Scientist: This site asks for two kinds of chemistry at once. Greasy side chains from helices and strands lie beside a loop that offers a polar asparagine and a charged glutamate, so a binder has to bury oily surface without leaving the polar groups unpaired. The target is subunit E of an archaeal V-ATPase, possibly just one domain of it, and the binder is a nanobody. Both are numbered sequentially along the chain, not by an antibody scheme.
Target sequence: MSLDEVKRKIIDLANEKACEIREEAAGHSSESERKYDDNIKKMLDSGRRRYIEGAKLQKERRMGVARVEARNRHLNAKQEIINEVIDEALSRILALSDEEYLGIMERLFAAANLPECECEVQISQADAKRITVEFLKSVEKQFSKDGKKVIFTLSKTQREDIRGGFVVKVGQIEMDCSLGTLIRMRRGELEREAAQILFGGQDAA
Starting nanobody, the first baseline: QVQLQESGGGLVQAGGSLRLSCAVSGIIFGKFNMYWYRQAPGKQRELVAIITSRGRTLYADSAKGRFTISRDNTKNTVYLQMDNLKPEDTAVYYCNAGTVYYNYWGQGTQVTVSS

Predicted structure:
Amino acid sequence: MSLDEVKRKIIDLANEKACEIREEAAGHSSESERKYDDNIKKMLDSGRRRYIEGAKLQKERRMGVARVEARNRHLNAKQEIINEVIDEALSRILALSDEEYLGIMERLFAAANLPECECEVQISQADAKRITVEFLKSVEKQFSKDGKKVIFTLSKTQREDIRGGFVVKVGQIEMDCSLGTLIRMRRGELEREAAQILFGGQDAA
Amino acid sequence: QVQLQESGGGLVQAGGSLRLSCAVSGIIFGKFNMYWYRQAPGKQRELVAIITSRGRTLYADSAKGRFTISRDNTKNTVYLQMDNLKPEDTAVYYCNAGTVYYNYWGQGTQVTVSS
């Protein structure tokens, strides 16, 4: 047997054994690799689903906040328009002719629950030229026809804290019958009526 | 709806006392001023006393020193304590509840003071 033949035989046996080791290791590694890959896929799919669910929840939360904020801005804008309409209405009442304004004042006196006694009437400086002693006497006559015993005195003290209407004083008791008080007491009704006129077509469903 | 029910009237001898009550329902009682009026036969109705929502009081000259108005906001009731009654106090006494724009009357209760 030549040295080269012995050498080749040894190489062949070594290669066969190395191949057997690689096949056994590859077979065991291949099964372990499949189990590892399957476990990784399950972990990644579970993690991906949890991440996607978390992102959906975060998006829904952020969208919910944005919708509330947008609704609040819309409601505030509607309320500001309503306030402007109510304030304009007051300004227009104050700007009426003296005859028209005194007609409203006569109705305000008639609607007010005034005590049937001597009442001191206080008015704004702006009204001093049109709410006169003569006017108050005419209101007293109307009350007398209705069986109400009310006697007015026009106060020398003018009020800076009212724009229209009047305040009645009886001793230490003050009854605020100003136009500002009328609007404030009826604010909810006025706001609903104004909203219906201004926005009723938008909410007509 | 809104109801004012007076009670406590009746017949009493001069110098005696009566306590009138007015029970109120259908309003936010604590926001209302309360009034007592009276009307004698053949006379115009007259104010007797006022108590405001804040508890301030005012009396007619004929009532000062003899009559006391009070209120109990937990019972929605206003009272008129009448002491040292005189025959001229004989009248129907009316309870009134009011704000600037709301005005409610009771049916009245008879007070008769014999001499």

Colleague: Everything here, structures and outcomes alike, is computed by a structure prediction model; nobody has measured binding. In the starting model, the binder's framework grips the loop: R45 forms a salt bridge with the target's E116, Y37 hydrogen-bonds to E116's backbone, and L47 packs on C117. In CDR2, I50, T52 and L58 cover the strand residue I173. In CDR3, Y101 packs on L108 and L182, while N96 hydrogen-bonds to N113.

Scientist: Take R56K/G98S, one mutation in CDR2 and one in CDR3. Would you rate it positive, negative or null for affinity?

Colleague: Negative, most likely: it is predicted to be far worse, so the baseline stays. R56 only grazes the target's Q172 and G98 only grazes N113, yet the model can't place the mutant dependably. Those light contacts don't explain so large a drop.

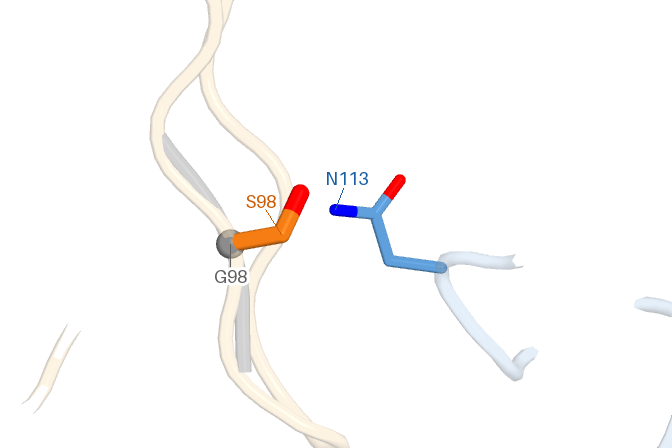
G98S laid onto the earlier design's pose near the target's N113, with the old side chain gray, the new one orange and target residues blue. Throughout, dashed lines are the polar contacts of just the one model drawn; the text follows the consensus of the predictions, so the two can differ.

Scientist: How does N96S/Y102P, both in CDR3, stack up against the baseline?

Colleague: Far behind it, by prediction, and it is dropped. N96 holds the hydrogen bond to N113 and Y102 lightly touches the same residue; the mutant has no reliable pose to compare. Serine's shorter side chain may not reach N113, but the stiff proline changes too, so the blame can't be divided.

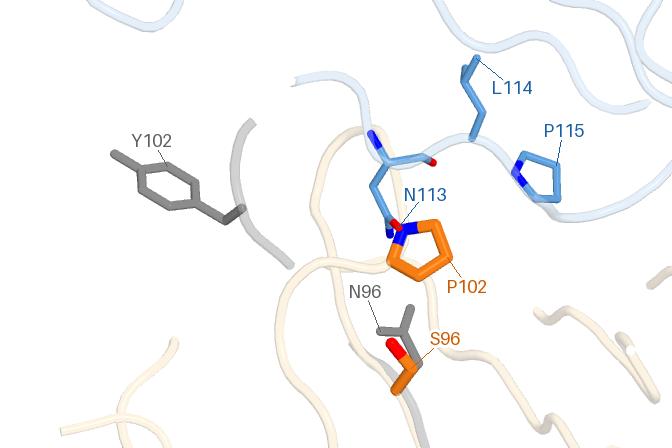
N96S and Y102P laid onto the earlier design's pose, with target residues N113, L114 and P115.

Scientist: I need a binder at least as good as the baseline. Does Y101L/Y102T clear that bar?

Colleague: No, it is predicted to fall far short, and the starting design remains the baseline. Y101 sits against L108 and L182, and Y102 brushes N113. The model loses its trustworthy pose here, and the contacts don't say why, since leucine is greasy too.

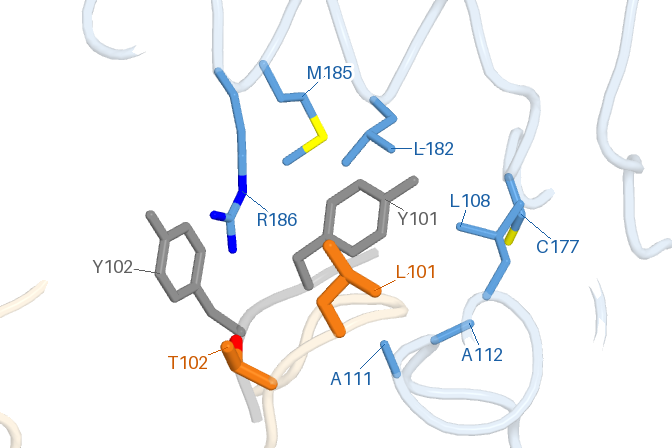
Y101L and Y102T laid onto the earlier design's pose, with target residues including L108, L182 and M185.

Scientist: Now Y35V/Y101N, pairing CDR1 with CDR3. Positive, negative or null?

Colleague: Negative, most likely, with a large predicted loss; the baseline is unchanged. Y35 makes only slight contact with N113, P115 and M175, whereas Y101 packs on the two leucines. No firm pose survives. Polar asparagine is probably a poor match for that oily patch, though Y35V may contribute.

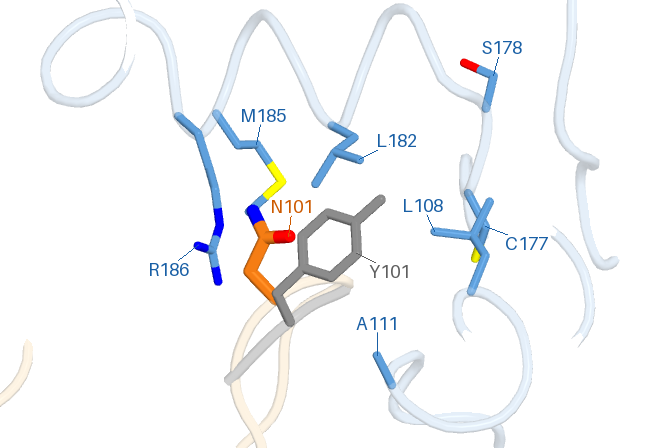
Y101N laid onto the earlier design's pose, with target residues including L108, C177, L182 and M185.

Scientist: And Y101F/N103S, again in CDR3: how does it compare with the baseline?

Colleague: Far ahead of it, by prediction, so it becomes the new baseline. F101 keeps L108 and L182 and adds A111, A112, C177 and M185. S103 still packs on N113, as N103 did, and now hydrogen-bonds to it. Nearby, V100 gains packing on D176. Phenylalanine, lacking tyrosine's hydroxyl, plausibly suits the greasy patch better, but the two mutations aren't separated.

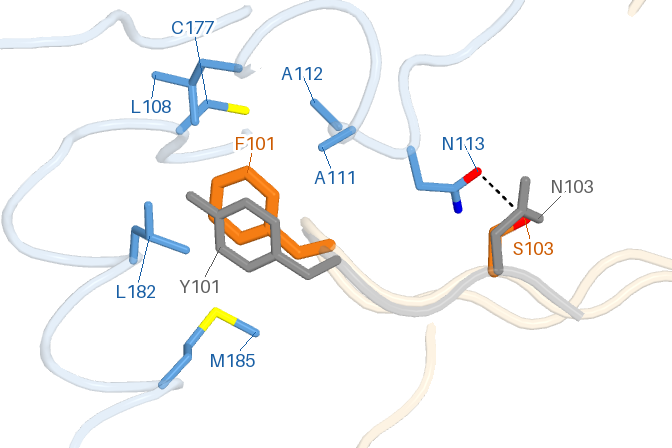
Y101F and N103S, with target residues including L108, A111, N113, C177, L182 and M185.

Scientist: From that new baseline, does Y35I/N96G at least hold level?

Colleague: No, the prediction puts it far below, and it isn't kept. Y35 still has just its light contacts with N113, P115 and M175, while N96 hydrogen-bonds to N113. The mutant gives no dependable pose. Glycine has no side chain to replace asparagine's, which may matter, though Y35I is there as well.

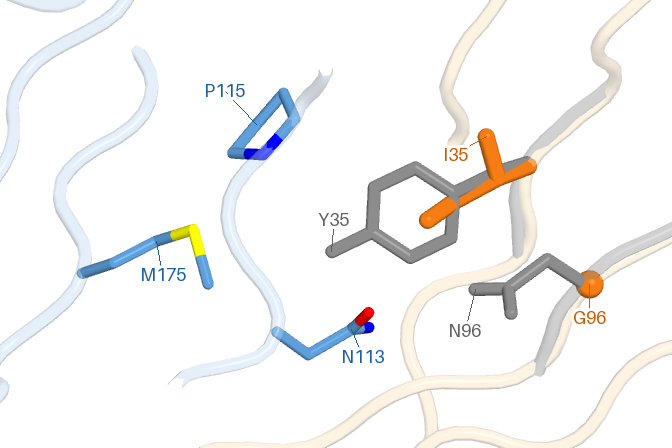
Y35I and N96G laid onto the earlier design's pose, with target residues N113, P115 and M175.

Scientist: Rate Y102L/S103D for affinity: positive, negative or null?

Colleague: Negative, most likely, and far worse in the model; the baseline holds. Y102 now packs on M185, and S103 both packs on and hydrogen-bonds to N113. With the mutant's pose uncertain, the contacts can't show whether the leucine, the added negative charge or both are at fault.

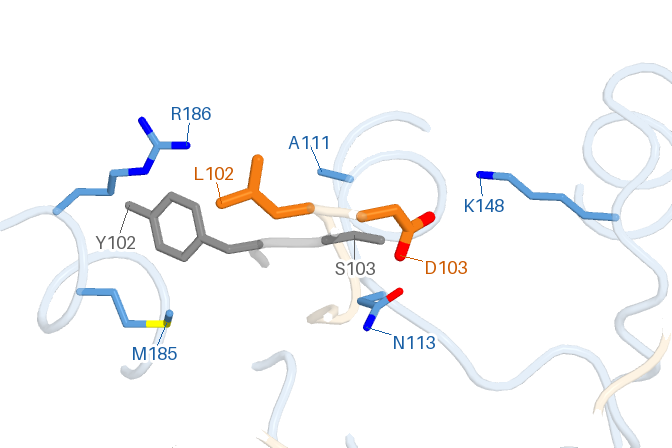
Y102L and S103D laid onto the earlier design's pose, with target residues including N113, K148, M185 and R186.

Scientist: N33D/S103N returns position 103 to its starting residue and changes CDR1. Where does it land against the baseline?

Colleague: Far behind, by prediction, so it is set aside. N33 has no lasting contact with the target, but S103 has its hydrogen bond and packing on N113. The model finds no convincing pose. Losing that bond may hurt, since N103 only packs on N113 in the starting design; N33D remains a possible contributor.

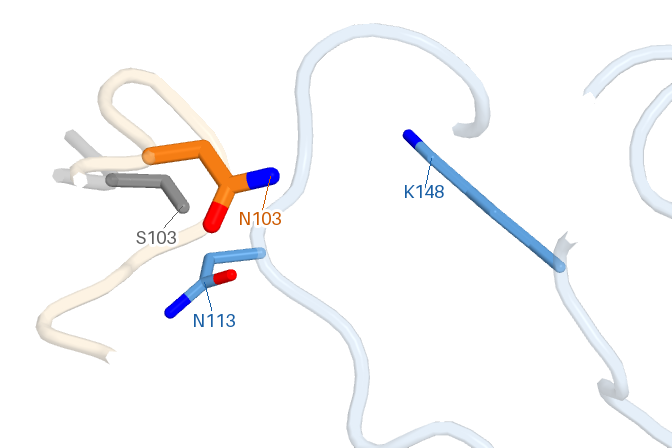
S103N laid onto the earlier design's pose, with target residues N113 and K148.

Scientist: Does Y35S/Y102K match the baseline or better?

Colleague: Yes, it roughly matches it in the predictions, but without a gain it isn't carried forward. S35 loses Y35's faint contacts, and K102 trades packing on M185 for a light touch on N113. T99's backbone picks up a hydrogen bond to N113, which may offset the losses.

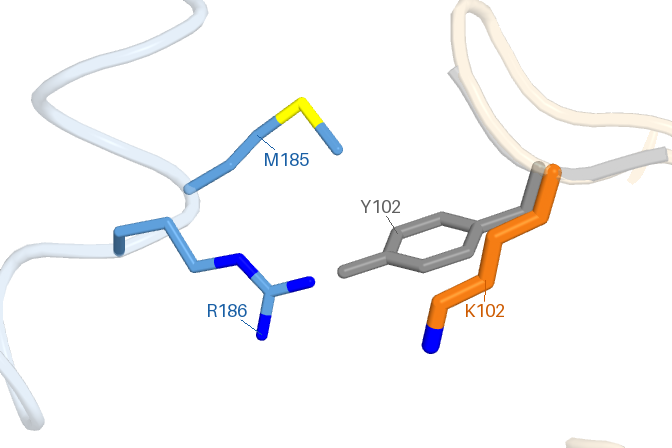
Y102K, with target residues M185 and R186.

Scientist: Turning to CDR2, is T52V/L58E positive, negative or null?

Colleague: Positive, most likely: it is predicted to be better and becomes the baseline. V52 packs on I173 just as T52 did. E58 keeps L58's packing on V170 and I173, adds G171, and hydrogen-bonds to the backbone of Q172. That extra bond is a plausible source of the gain, though T52V comes with it.

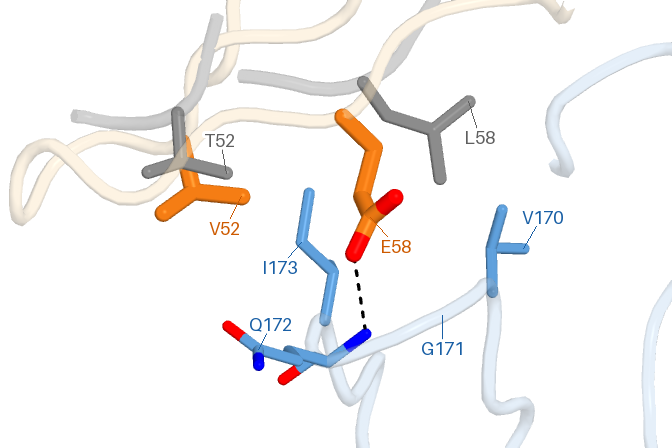
T52V and L58E, with target residues V170, G171, Q172 and I173.

Scientist: E58L/S103N takes both positions back to their starting residues. How does it stack up?

Colleague: Far behind the baseline, by prediction, and it is rejected. L58 keeps V170 and I173 but loses G171 and the bond to Q172's backbone. N103 still packs on N113 without hydrogen-bonding to it. T99 gains packing on M185, but the two missing hydrogen bonds probably cost more.

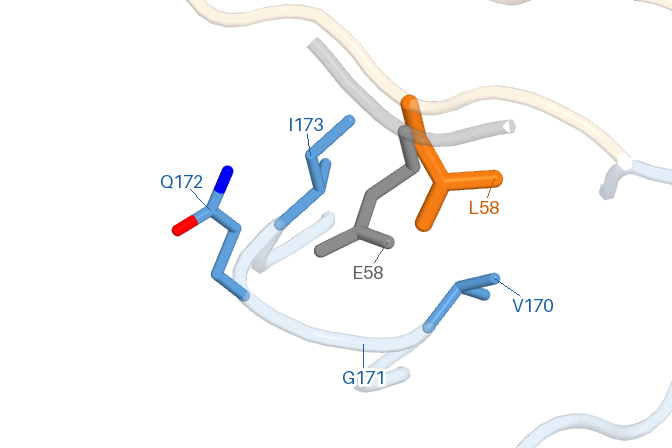
E58L, with target residues V170, G171, Q172 and I173.

Scientist: Would G98P/S103N, both in CDR3, be at least as good as the baseline?

Colleague: No, it is predicted to come out far worse, so nothing changes. G98 barely meets N113, while S103 packs on it and hydrogen-bonds to it. The model has no secure pose for the mutant. Rigid proline in place of flexible glycine may disturb the loop, but S103N could also be responsible.

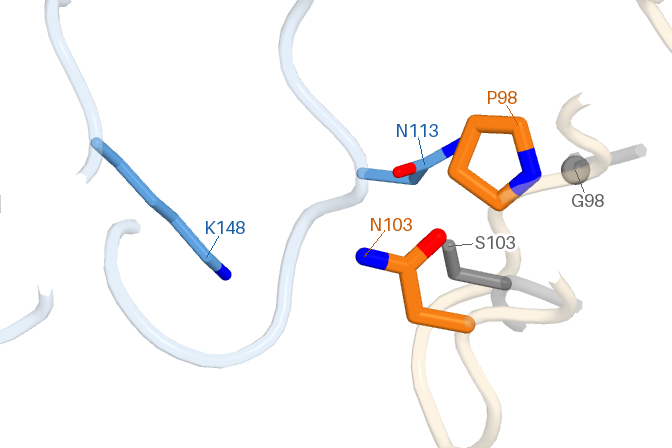
G98P and S103N laid onto the earlier design's pose, with target residues N113 and K148.

Scientist: What about E58Y/Y102N, one mutation in CDR2 and one in CDR3: positive, negative or null?

Colleague: Positive, most likely; it is predicted to be better and replaces the baseline. The contacts don't explain it. Y58 packs on V170 and G171 but gives up I173 and the bond to Q172's backbone. N102 swaps Y102's hydrogen bond and packing on R186 for a light touch on N113.

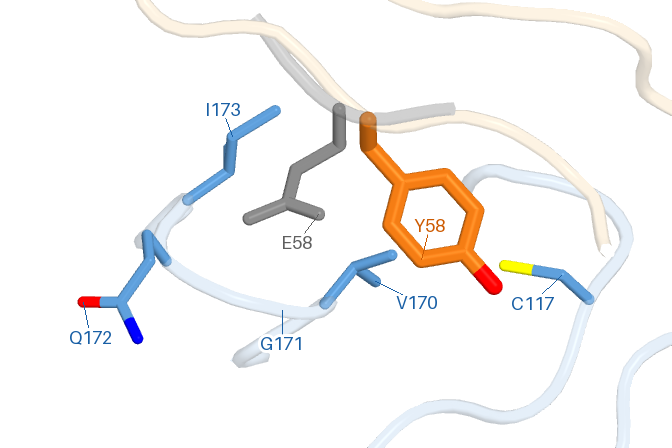
E58Y, with target residues including V170, G171, Q172 and I173.

Scientist: How does V52A/F101L compare with this baseline?

Colleague: Roughly level, by prediction, so the baseline stays. A52 still packs on I173. L101 keeps L182 and gains R186, but loses L3, L108, A111, A112, C177 and M185. V100 picks up M185 while losing D176 and its backbone hydrogen bond with N113. On contacts alone I would expect a loss, so the tie is unexplained.

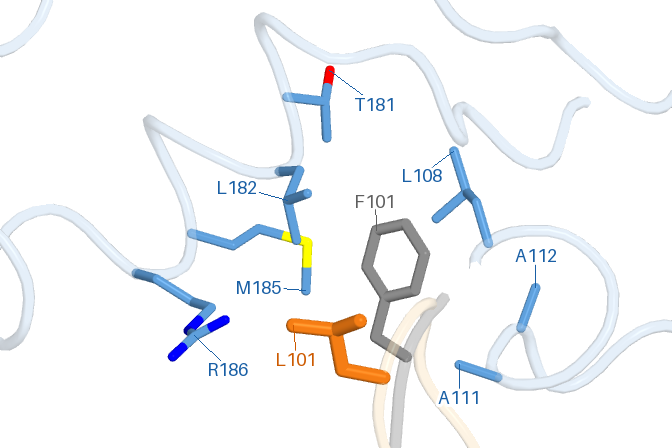
F101L, with target residues including L108, A111, L182, M185 and R186.

Scientist: Does R56L/Y58F, all within CDR2, clear the bar?

Colleague: Yes, it is predicted to match the baseline, though not to replace it. R56 now packs on Q172; L56 only skims Q172 and I173. F58 keeps Y58's packing on V170 and G171, which suggests that the tyrosine's hydroxyl matters little.

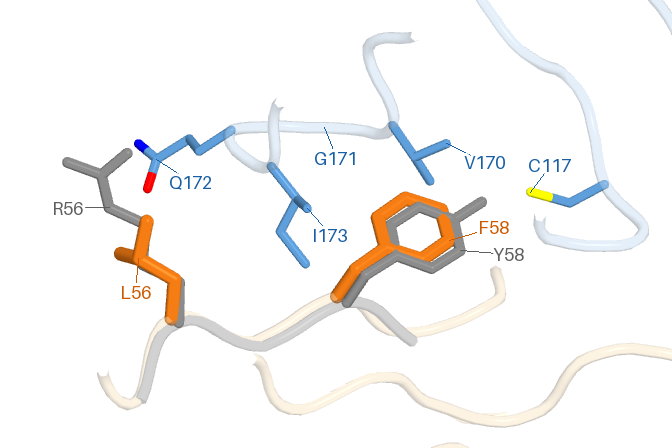
R56L and Y58F, with target residues including V170, G171, Q172 and I173.

Scientist: Y35R/I50R puts two arginines near the strands. What is its likely effect on affinity?

Colleague: Negative, most likely, with a large predicted drop; the baseline survives. Y35 has only marginal contacts, but I50 packs on P115 and I173. No believable pose remains. A positive charge probably fits poorly where isoleucine packs, though the two arginines aren't tested apart.

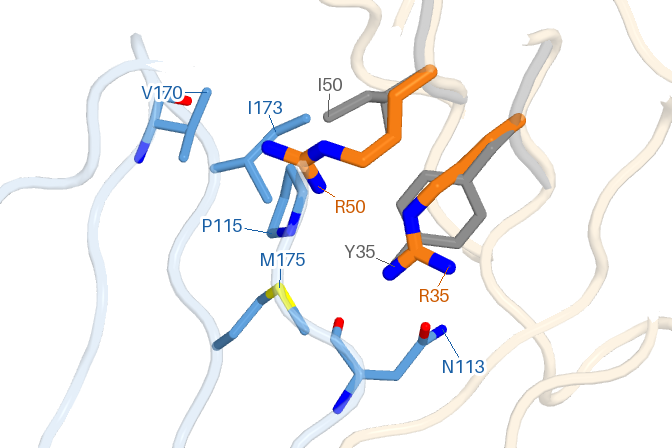
Y35R and I50R laid onto the earlier design's pose, with target residues including P115, I173 and M175.

Scientist: And V52T/R56L, against the same baseline?

Colleague: About level, by prediction, so it isn't adopted. T52 packs on I173 as V52 does, perhaps because the two are similar in size. L56 again has only slight contact with Q172 and I173, and V100 loses D176.

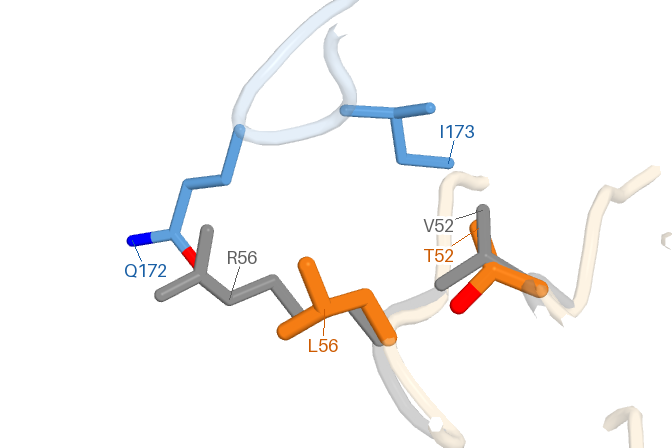
V52T and R56L, with target residues Q172 and I173.

Scientist: So which design stands as the overall best?

Colleague: The E58Y/Y102N mutant, predicted to be far better than the starting design. It carries T52V, L58Y, Y101F, Y102N and N103S.
Final sequence: QVQLQESGGGLVQAGGSLRLSCAVSGIIFGKFNMYWYRQAPGKQRELVAIIVSRGRTYYADSAKGRFTISRDNTKNTVYLQMDNLKPEDTAVYYCNAGTVFNSYWGQGTQVTVSS

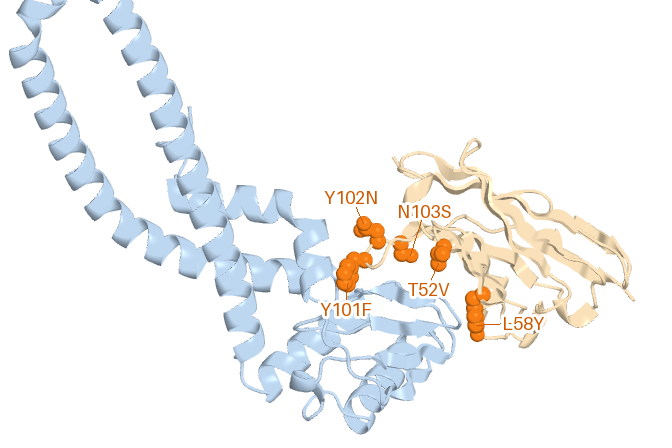
The whole final complex, target pale blue and binder pale orange, with side chains that differ from the start as orange spheres.

Scientist: What does this target want from a binder, then?

Colleague: The predictions favor anchoring the loop through the framework: R45's positive charge for E116, Y37 for E116's backbone, and L47 for C117. None of these is varied, so their importance is inferred from contacts. In CDR2, keep position 50 greasy and avoid arginine there. Position 52 needs only something small that packs on I173: valine, threonine and alanine all appear in level or better designs. At 58, an aromatic ring looks best, with glutamate a workable earlier choice. R56 seems replaceable by leucine.

In CDR3, position 101 belongs on the oily patch around L108, L182 and M185. Phenylalanine is the safest choice and asparagine looks poor, while leucine gives mixed results. Serine at 103 suits N113; asparagine or aspartate there appears only in far worse mutants, always with a partner. Keeping N96 and G98 is prudent for the same reason. Position 102 accepts asparagine, and lysine in one level mutant, but proline, threonine and leucine all coincide with large losses. Y35 tolerates serine in that same level mutant, so its contacts don't look essential. Since mutations come in pairs throughout, these are leanings to test one at a time.